The target was a DUF305 domain-containing protein from Bacillota.

Target sequence: MVAKATAPRRENVPRHILFSITGKDAILFSGQKKGGMPDMKNDDIELLREVQRNAEMGMHALEVINPKVYDDSMALMLARESFKYGELHDRARAVLLSKNQTPDPVNKVKQLMLTASIQGNTLLNSTTSHMAEMLIRGSSMGMTSLWKAMNRNEKADGQALELAGELLDFEENNIRELKRYL

Starting minibinder: SAKEELEEVEEEREEYILDFFDYLGAMQERYERSDDGEEDDKIADELEKKKKEFSKTMKKFNKEIKELREAVGQ

Predicted complex (target, then binder):
């Protein structure tokens, strides 16, 4: 029998795997807007697209996590979170359409990386505490991404700022409620 | 023994999951280097294929582990 004493500790998946997917977001999305028309409302559109994508990623994450949750109170909380992400997504999409703009789909590589990471992590550790930790980190990543989008789009106002603020408040509340499961 | 076999299969399953994370890390690095939409499409296709393979393999591991646990009375 050969011991694997030099093998990495397998119960402690490095946290950077869960967060590294977002590192490319700002570069890819800003590059896609080069050569666009000068427009004082362009900041609104870009922020609304970030709200829509952020909410959509939340929905995808919960779609993978929901079947694995066995704690009844957490299941109820996540069902309400899924509904709220959907509501925010639909409102951001509707505002974009009213401005003759299309929502941008979530990048397929990012979606697949996120959902695959969640799938692997929940197979290594399916405890309610671990799921809460993953969800808190996801909310923090979403808030960080949204703040970066607001900084890039300083002239955004009106409905764009309002929806971004609602999503930020929602993510803060999610973290507060999730802390009890740690 | 069945108990020893169970332990070996459980270790193989864990190693397979950790290898999956190494793969995801490599694909993330590849994605971050990419400036080409065609390369991004290739990465997405490979990821989707790998996720399906991972799901199928995990089902096989979990079935084998369930059978071994029943054999040892767990």
């Amino acid at each position: 029998m050969v011991a694997k004493a030099t093998a990495p500790r397998r119960e402690n998946v490095p946290r950077h795997i869960l967060f590294s997917i977002t590192g490319k977001d700002a570069i890819l999305f800003s590059g896609q807007k080069k050569g666009g028309m000068p427009d004082m409302k362009n900041d609104d559109i870009e922020l609304l697209r970030e709200v829509q994508r952020n909410a959509e990623m939340g929905m995808h994450a919960l779609e993978v996590i929901n079947p694995k949750v066995y704690d009844d109170s957490m299941a109820l909380m996540l069902a309400r979170e899924s509904f709220k992400y959907g509501e925010l997504h639909d409102r951001a999409r509707a505002v974009l359409l009213s401005k003759n703009q299309t929502p941008d789909p979530v990048n397929k590589v990012k979606q697949l990386m996120l959902t695959a990471s969640i799938q692997g992590n929940t197979l290594l550790n399916s405890t309610t505490s671990h799921m809460a930790e993953m969800l808190i980190r996801g909310s923090s990543m979403g808030m960080t991404s949204l703040w970066k989008a607001m900084n890039r789009n300083e002239k955004a106002d009106g409905q764009a700022l309002e929806l971004a603020g609602e999503l930020l408040d929602f993510e803060e509340n999610n973290i507060r409620e999730l802390k009890r499961y740690l | 023994s069945a108990k020893e076999e169970l332990e070996e299969v459980e270790e193989e399953r864990e190693e397979y999951i950790l290898d999956f994370f190494d793969y995801l890390g490599a694909m993330q690095e590849r994605y971050e280097r990419s400036d080409d939409g065609e390369e991004d499409d290739k990465i997405a296709d490979e990821l989707e294929k790998k996720k399906k393979e991972f799901s199928k393999t995990m089902k096989k591991f979990n079935k084998e582990i369930k059978e071994l646990r029943e054999a040892v009375g767990q």

All structures were modelled and all binding effects predicted from them; nothing was measured.

## Mutant 1: A44I

The binder with A44I was a far weaker predicted hit than the starting design, which remained the incumbent. On binder helix 2, A44 had rested against target K108. Isoleucine also reached target V109, but binder S34 and K51 lost their hydrogen bonds to target K24 and T115. The extra bulk may have disturbed the surrounding fit.

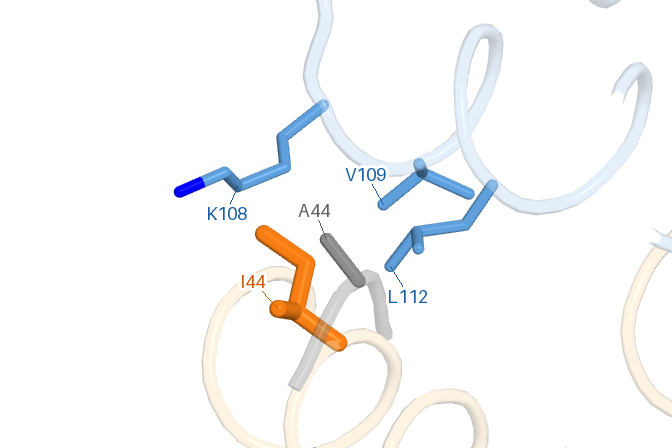
A44I with target K108, V109 and L112; the old side chain is gray, the new one orange and the target blue. The close-ups each come from a single predicted structure, whose polar contacts are dashed; a bond that most other predictions lack is treated as absent in the text.

## Mutant 2: S34W+F54Q

Given S34W+F54Q, predicted binding dropped sharply. Binder loop residue S34 had made a backbone hydrogen bond to target K24, while F54 on helix 2 had covered target Q119, G120 and L123. The mutant could not be placed reliably. Losing the aromatic cover was a plausible cause, though neither swap was isolated.

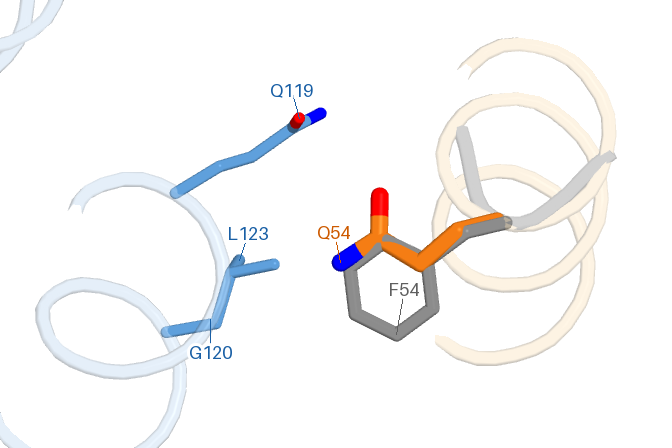
F54Q, laid onto the incumbent's pose, with target Q119, G120 and L123.

## Mutant 3: Q28I+Y31W+D40Q

Q28I+Y31W+D40Q appeared highly detrimental to modelled binding. On binder helix 1, Q28 had hydrogen-bonded to the backbone of target S20, and Y31 to target K24 and N107. Binder D40 had been peripheral. Isoleucine lacks glutamine's polar amide and tryptophan needs more room than tyrosine, but with no dependable pose, either explanation stayed tentative.

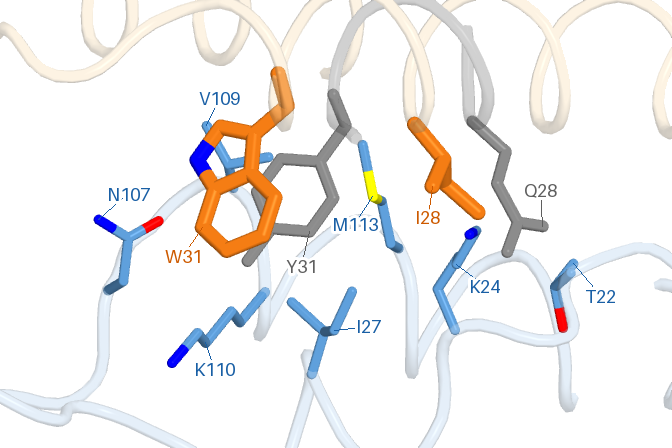
Y31W and Q28I with target residues including K24, N107, V109 and M113.

## Mutant 4: F20M

Computed against the incumbent, F20M was strongly negative for binding. The ring of F20, on binder helix 1, had lain against target A116, and the mutant had no convincing placement. A flexible methionine perhaps could not replace a rigid, flat ring over that small residue.

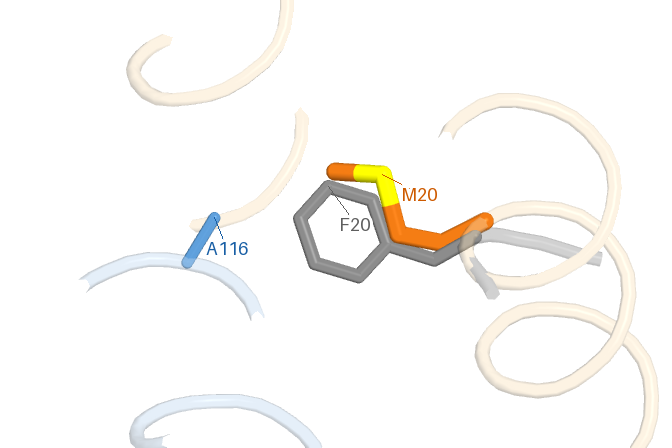
F20M, superimposed on the incumbent's pose, with target A116.

## Mutant 5: L24E

According to the prediction, L24E bound far worse than the incumbent. L24 on binder helix 1 had sat against target M113 and A116. Glutamate left the pose uncertain, probably because burying a charge against these nonpolar side chains is costly.

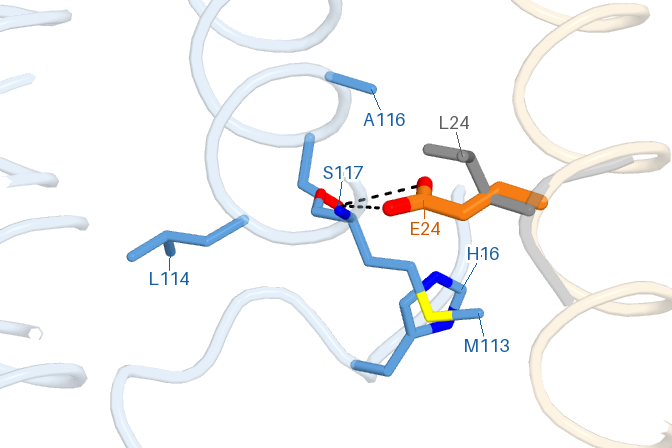
L24E with target residues including M113, A116 and S117.

## Mutant 6: E14T+A44I+K51V

The binder with E14T+A44I+K51V was a much weaker computed hit than the incumbent. K51 on binder helix 2 had lain along target L112 and A116 and hydrogen-bonded to T115; valine only grazed target A116 and Q119. Binder position 14 stayed marginal, I44 again reached target V109, and the pose moved. Since A44I had been harmful alone, the valine's share was unclear.

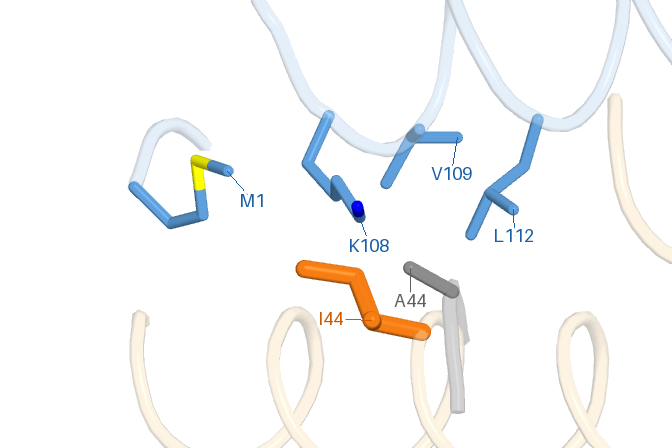
A44I with target M1, K108, V109 and L112.

## Mutant 7: F21R+Q28N+Y31Q

With F21R+Q28N+Y31Q, expected binding fell steeply. F21 on binder helix 1 had spanned target V13, I17, G120, N121 and L124, whereas arginine merely brushed N121. In the shifted pose, binder N28 met target M113 instead of S20 and I21, and binder Q31 kept only target V109. Replacing two aromatics with polar side chains likely sacrificed too much packing.

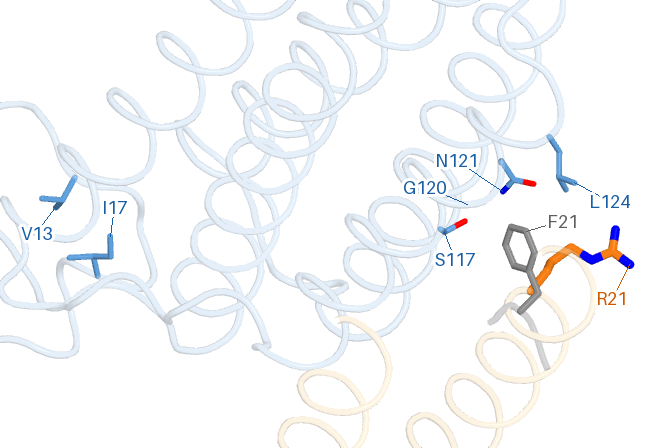
F21R with target residues including V13, I17, G120 and N121.

## Mutant 8: L24D+S55Y

L24D+S55Y looked very damaging to predicted binding, and no trustworthy pose emerged. Aspartate replaced the leucine facing target M113 and A116, while tyrosine replaced a helix 2 serine that had hydrogen-bonded to target Q119. As with L24E, an acid seemed unsuited to binder position 24, although S55Y may have contributed.

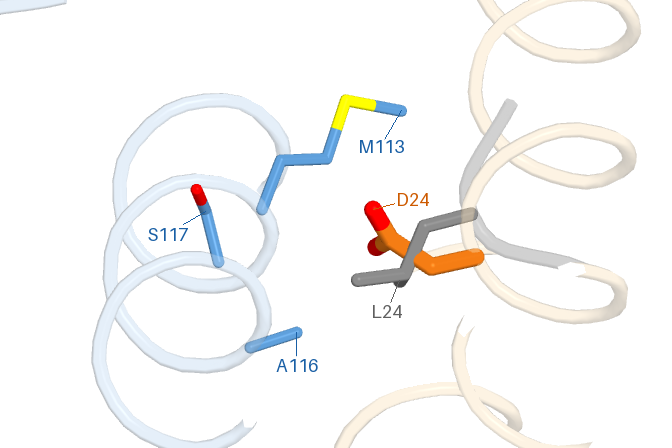
L24D with target M113, A116 and S117.

## Mutant 9: L47F

For L47F, the computed outcome was heavily negative relative to the incumbent. L47 on binder helix 2 had nestled among target V109, L112 and M113. Phenylalanine preserved the nonpolar character yet gave no reliable placement, suggesting that size or shape mattered here.

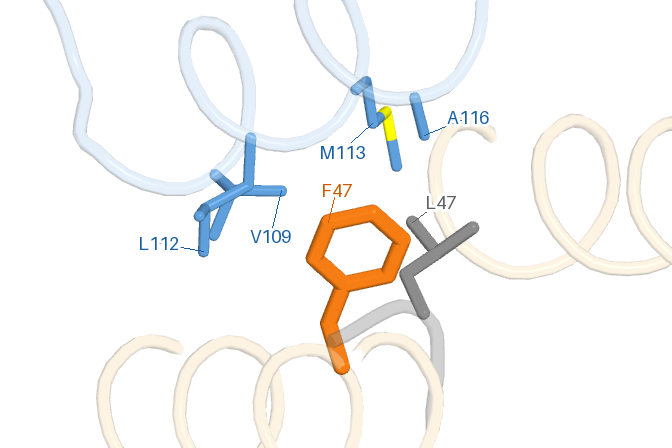
L47F with target V109, L112, M113 and A116.

## Mutant 10: F21H+Y31I+E48G

The F21H+Y31I+E48G mutant was predicted to bind much worse than the incumbent. It replaced two broadly contacting helix 1 aromatics and removed the salt bridge from binder E48 to target K108. Glycine may also have loosened helix 2. The pose was unresolved, and the effects could not be separated.

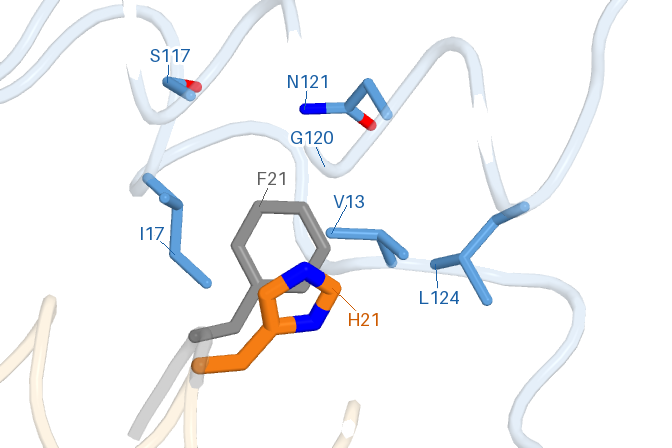
F21H, laid onto the incumbent's pose, with target residues including G120, N121 and L124.

## Mutant 11: R13A+R33L

The binder with R13A+R33L was a far weaker modelled hit than the incumbent. These helix 1 arginines had only skimmed target L123 and K24, respectively. Nevertheless the pose shifted, separating binder F21 from target L124 and binder Q28 from target S20. The arginines' own contacts did not explain so large a loss.

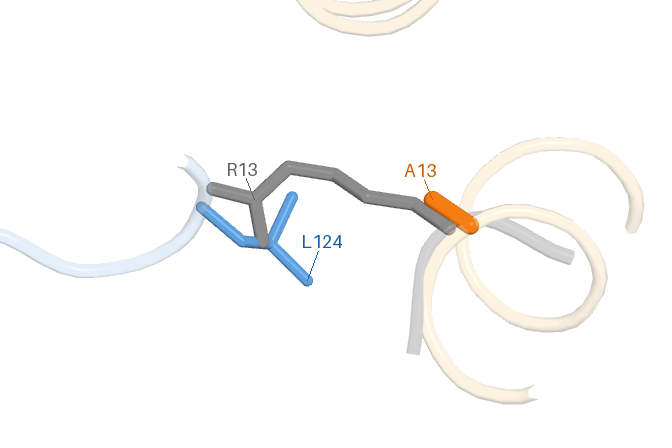
R13A with target L124, the old binder laid onto the new pose.

## Mutant 12: F21I+Y31M

Given F21I+Y31M, computed binding dropped a long way. Binder I21 retained only target N121. Binder M31 lay against target V109, K110 and M113 but lacked tyrosine's hydrogen bonds. The binder moved, and its Q28 let go of target S20. Being nonpolar was apparently not enough for this pair.

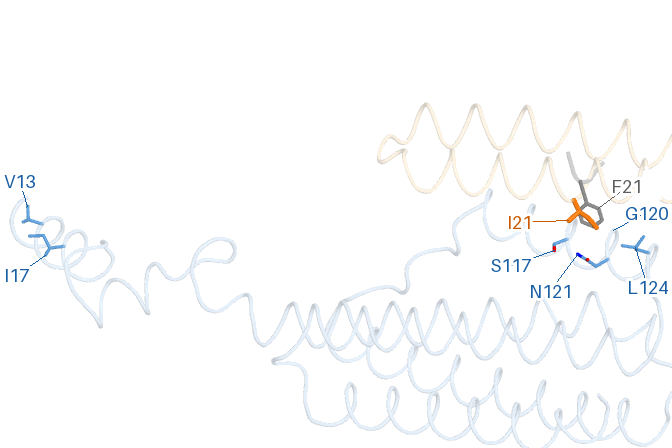
F21I with target residues including S117, G120, N121 and L124.

## Mutant 13: E15Y+F20H+M27N

E15Y+F20H+M27N appeared severely detrimental to predicted binding. On binder helix 1, E15 had made no lasting contact, F20 had covered target A116, and M27 had grazed target M113. No credible pose was found. Added polarity at binder positions 20 and 27 may have suited those nonpolar partners poorly.

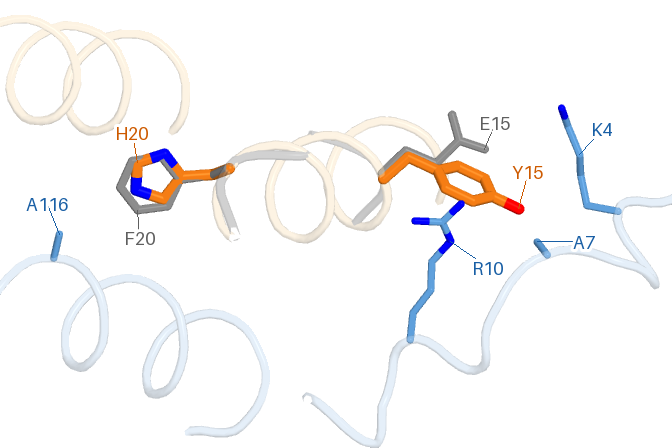
F20H and E15Y, laid onto the incumbent's pose, with target K4, A7, R10 and A116.

## Mutant 14: R33A

Computed against the incumbent, R33A was positive for binding, and this mutant became the new incumbent. At the end of binder helix 1, arginine had lightly touched target K24; alanine made no steady contact. Binder I17 gained target G120, while binder F21 lost target L124. These changes did not clearly explain the gain, though alanine's preference for helices may have helped.

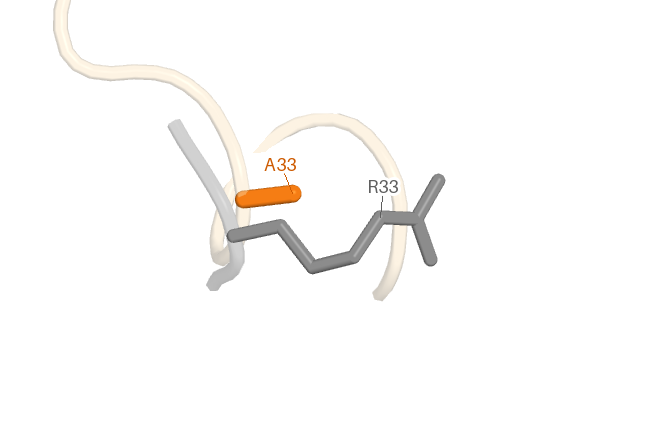
R33A, with no target residue near enough to draw.

## Mutant 15: R13E+L18N+E48Y

According to the prediction, adding R13E+L18N+E48Y made binding far worse than in the R33A incumbent. There, binder R13 had hydrogen-bonded to the backbone of target L123, L18 had brushed target L124, and E48 had paired with target K108. The mutant's placement was uncertain. Losing the salt bridge, as in mutant 10, was one possible cause.

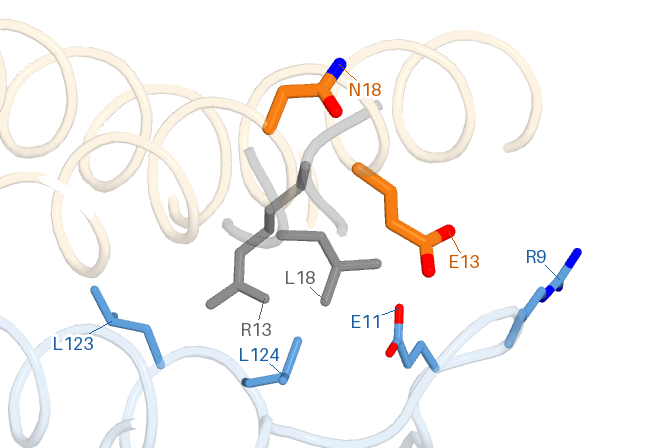
R13E and L18N, laid onto the incumbent's pose, with target R9, E11, L123 and L124.

## Mutant 16: F21L+Y31F

The binder with F21L+Y31F was a stronger predicted hit than the incumbent, and both swaps were carried forward with R33A. Binder L21 covered less than phenylalanine but held target G120 and N121. Binder F31 lost tyrosine's hydrogen bonds yet stayed against target N107, V109 and K110, while binder D40 now hydrogen-bonded to N107. The contrast with F21I+Y31M suggested that leucine's shape, the retained ring, or both mattered.

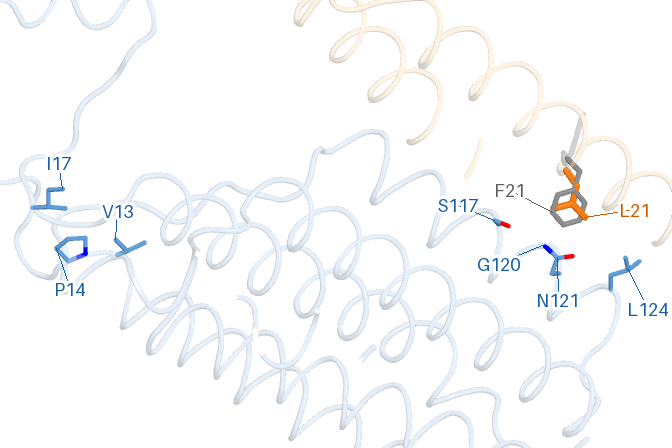
F21L with target residues including P14, I17, G120 and N121.

## Mutant 17: L24V+K51I+M58I

Given L24V+K51I+M58I, predicted binding rose, and all three swaps were kept. Binder V24 still met target M113 and A116, and I58 on helix 2 preserved methionine's contact with target L123. Binder I51 gave up the hydrogen bond to target T115 and lay against L112 and A116. The pose shifted, with target M113 gaining binder F31 and losing binder L47. Compact nonpolar side chains plausibly suited this hydrophobic face, but no single swap could be credited.

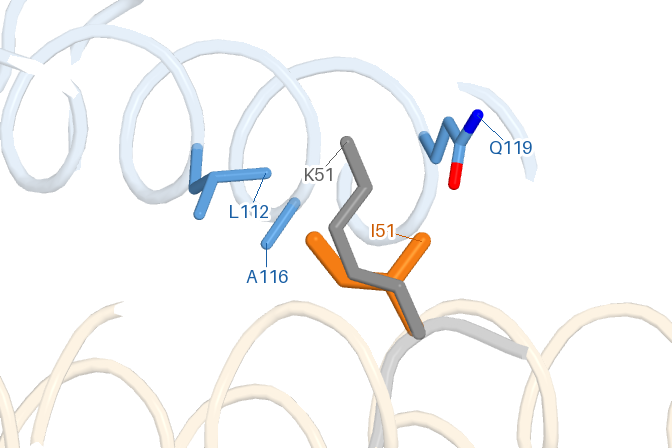
K51I with target L112, A116 and Q119, the old binder laid onto the new pose.

## The overall best

The best design carried F21L+L24V+Y31F+R33A+K51I+M58I and was predicted to bind far better than the start, with a confidently modelled interface.

Final sequence: SAKEELEEVEEEREEYILDFLDYVGAMQERFEASDDGEEDDKIADELEKKIKEFSKTIKKFNKEIKELREAVGQ

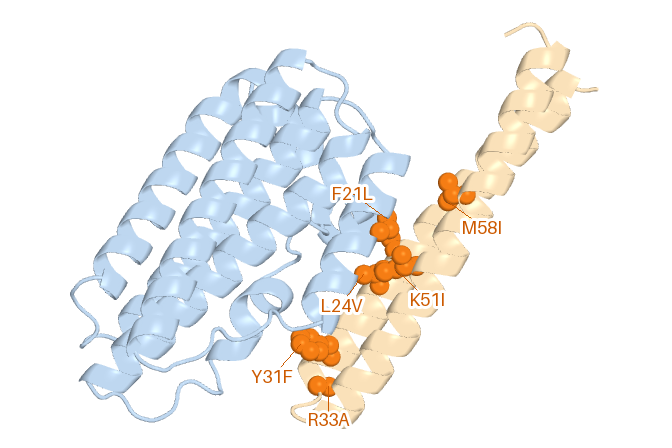
The final complex, with the target pale blue, the binder pale orange and side chains differing from the start as orange spheres.

## What the target wants

The predictions favored a mostly nonpolar binder face along the target's helical stretch from K108 to L124. On binder helix 1, that meant F20 over target A116, leucine at 21 against target G120 and N121, an aliphatic residue at 24 against target M113 and A116, and a phenyl ring at 31 beside target V109 and K110. On helix 2, L47 and I51 met target L112, while F54 and I58 joined helix 1's I17 around target L123. Two binder acids supplied polar anchors, D40 to target N107 and E48 to target K108.

Single swaps argued for alanine over arginine at binder position 33, and against methionine at 20, an acid at 24, and extra bulk at 44 or 47. Less directly, combined swaps argued against polar replacements at 20, 21, 31 or 54, and against removing E48. Overall, the predictions favored hydrophobic side chains that fitted their sites over ones that were simply larger.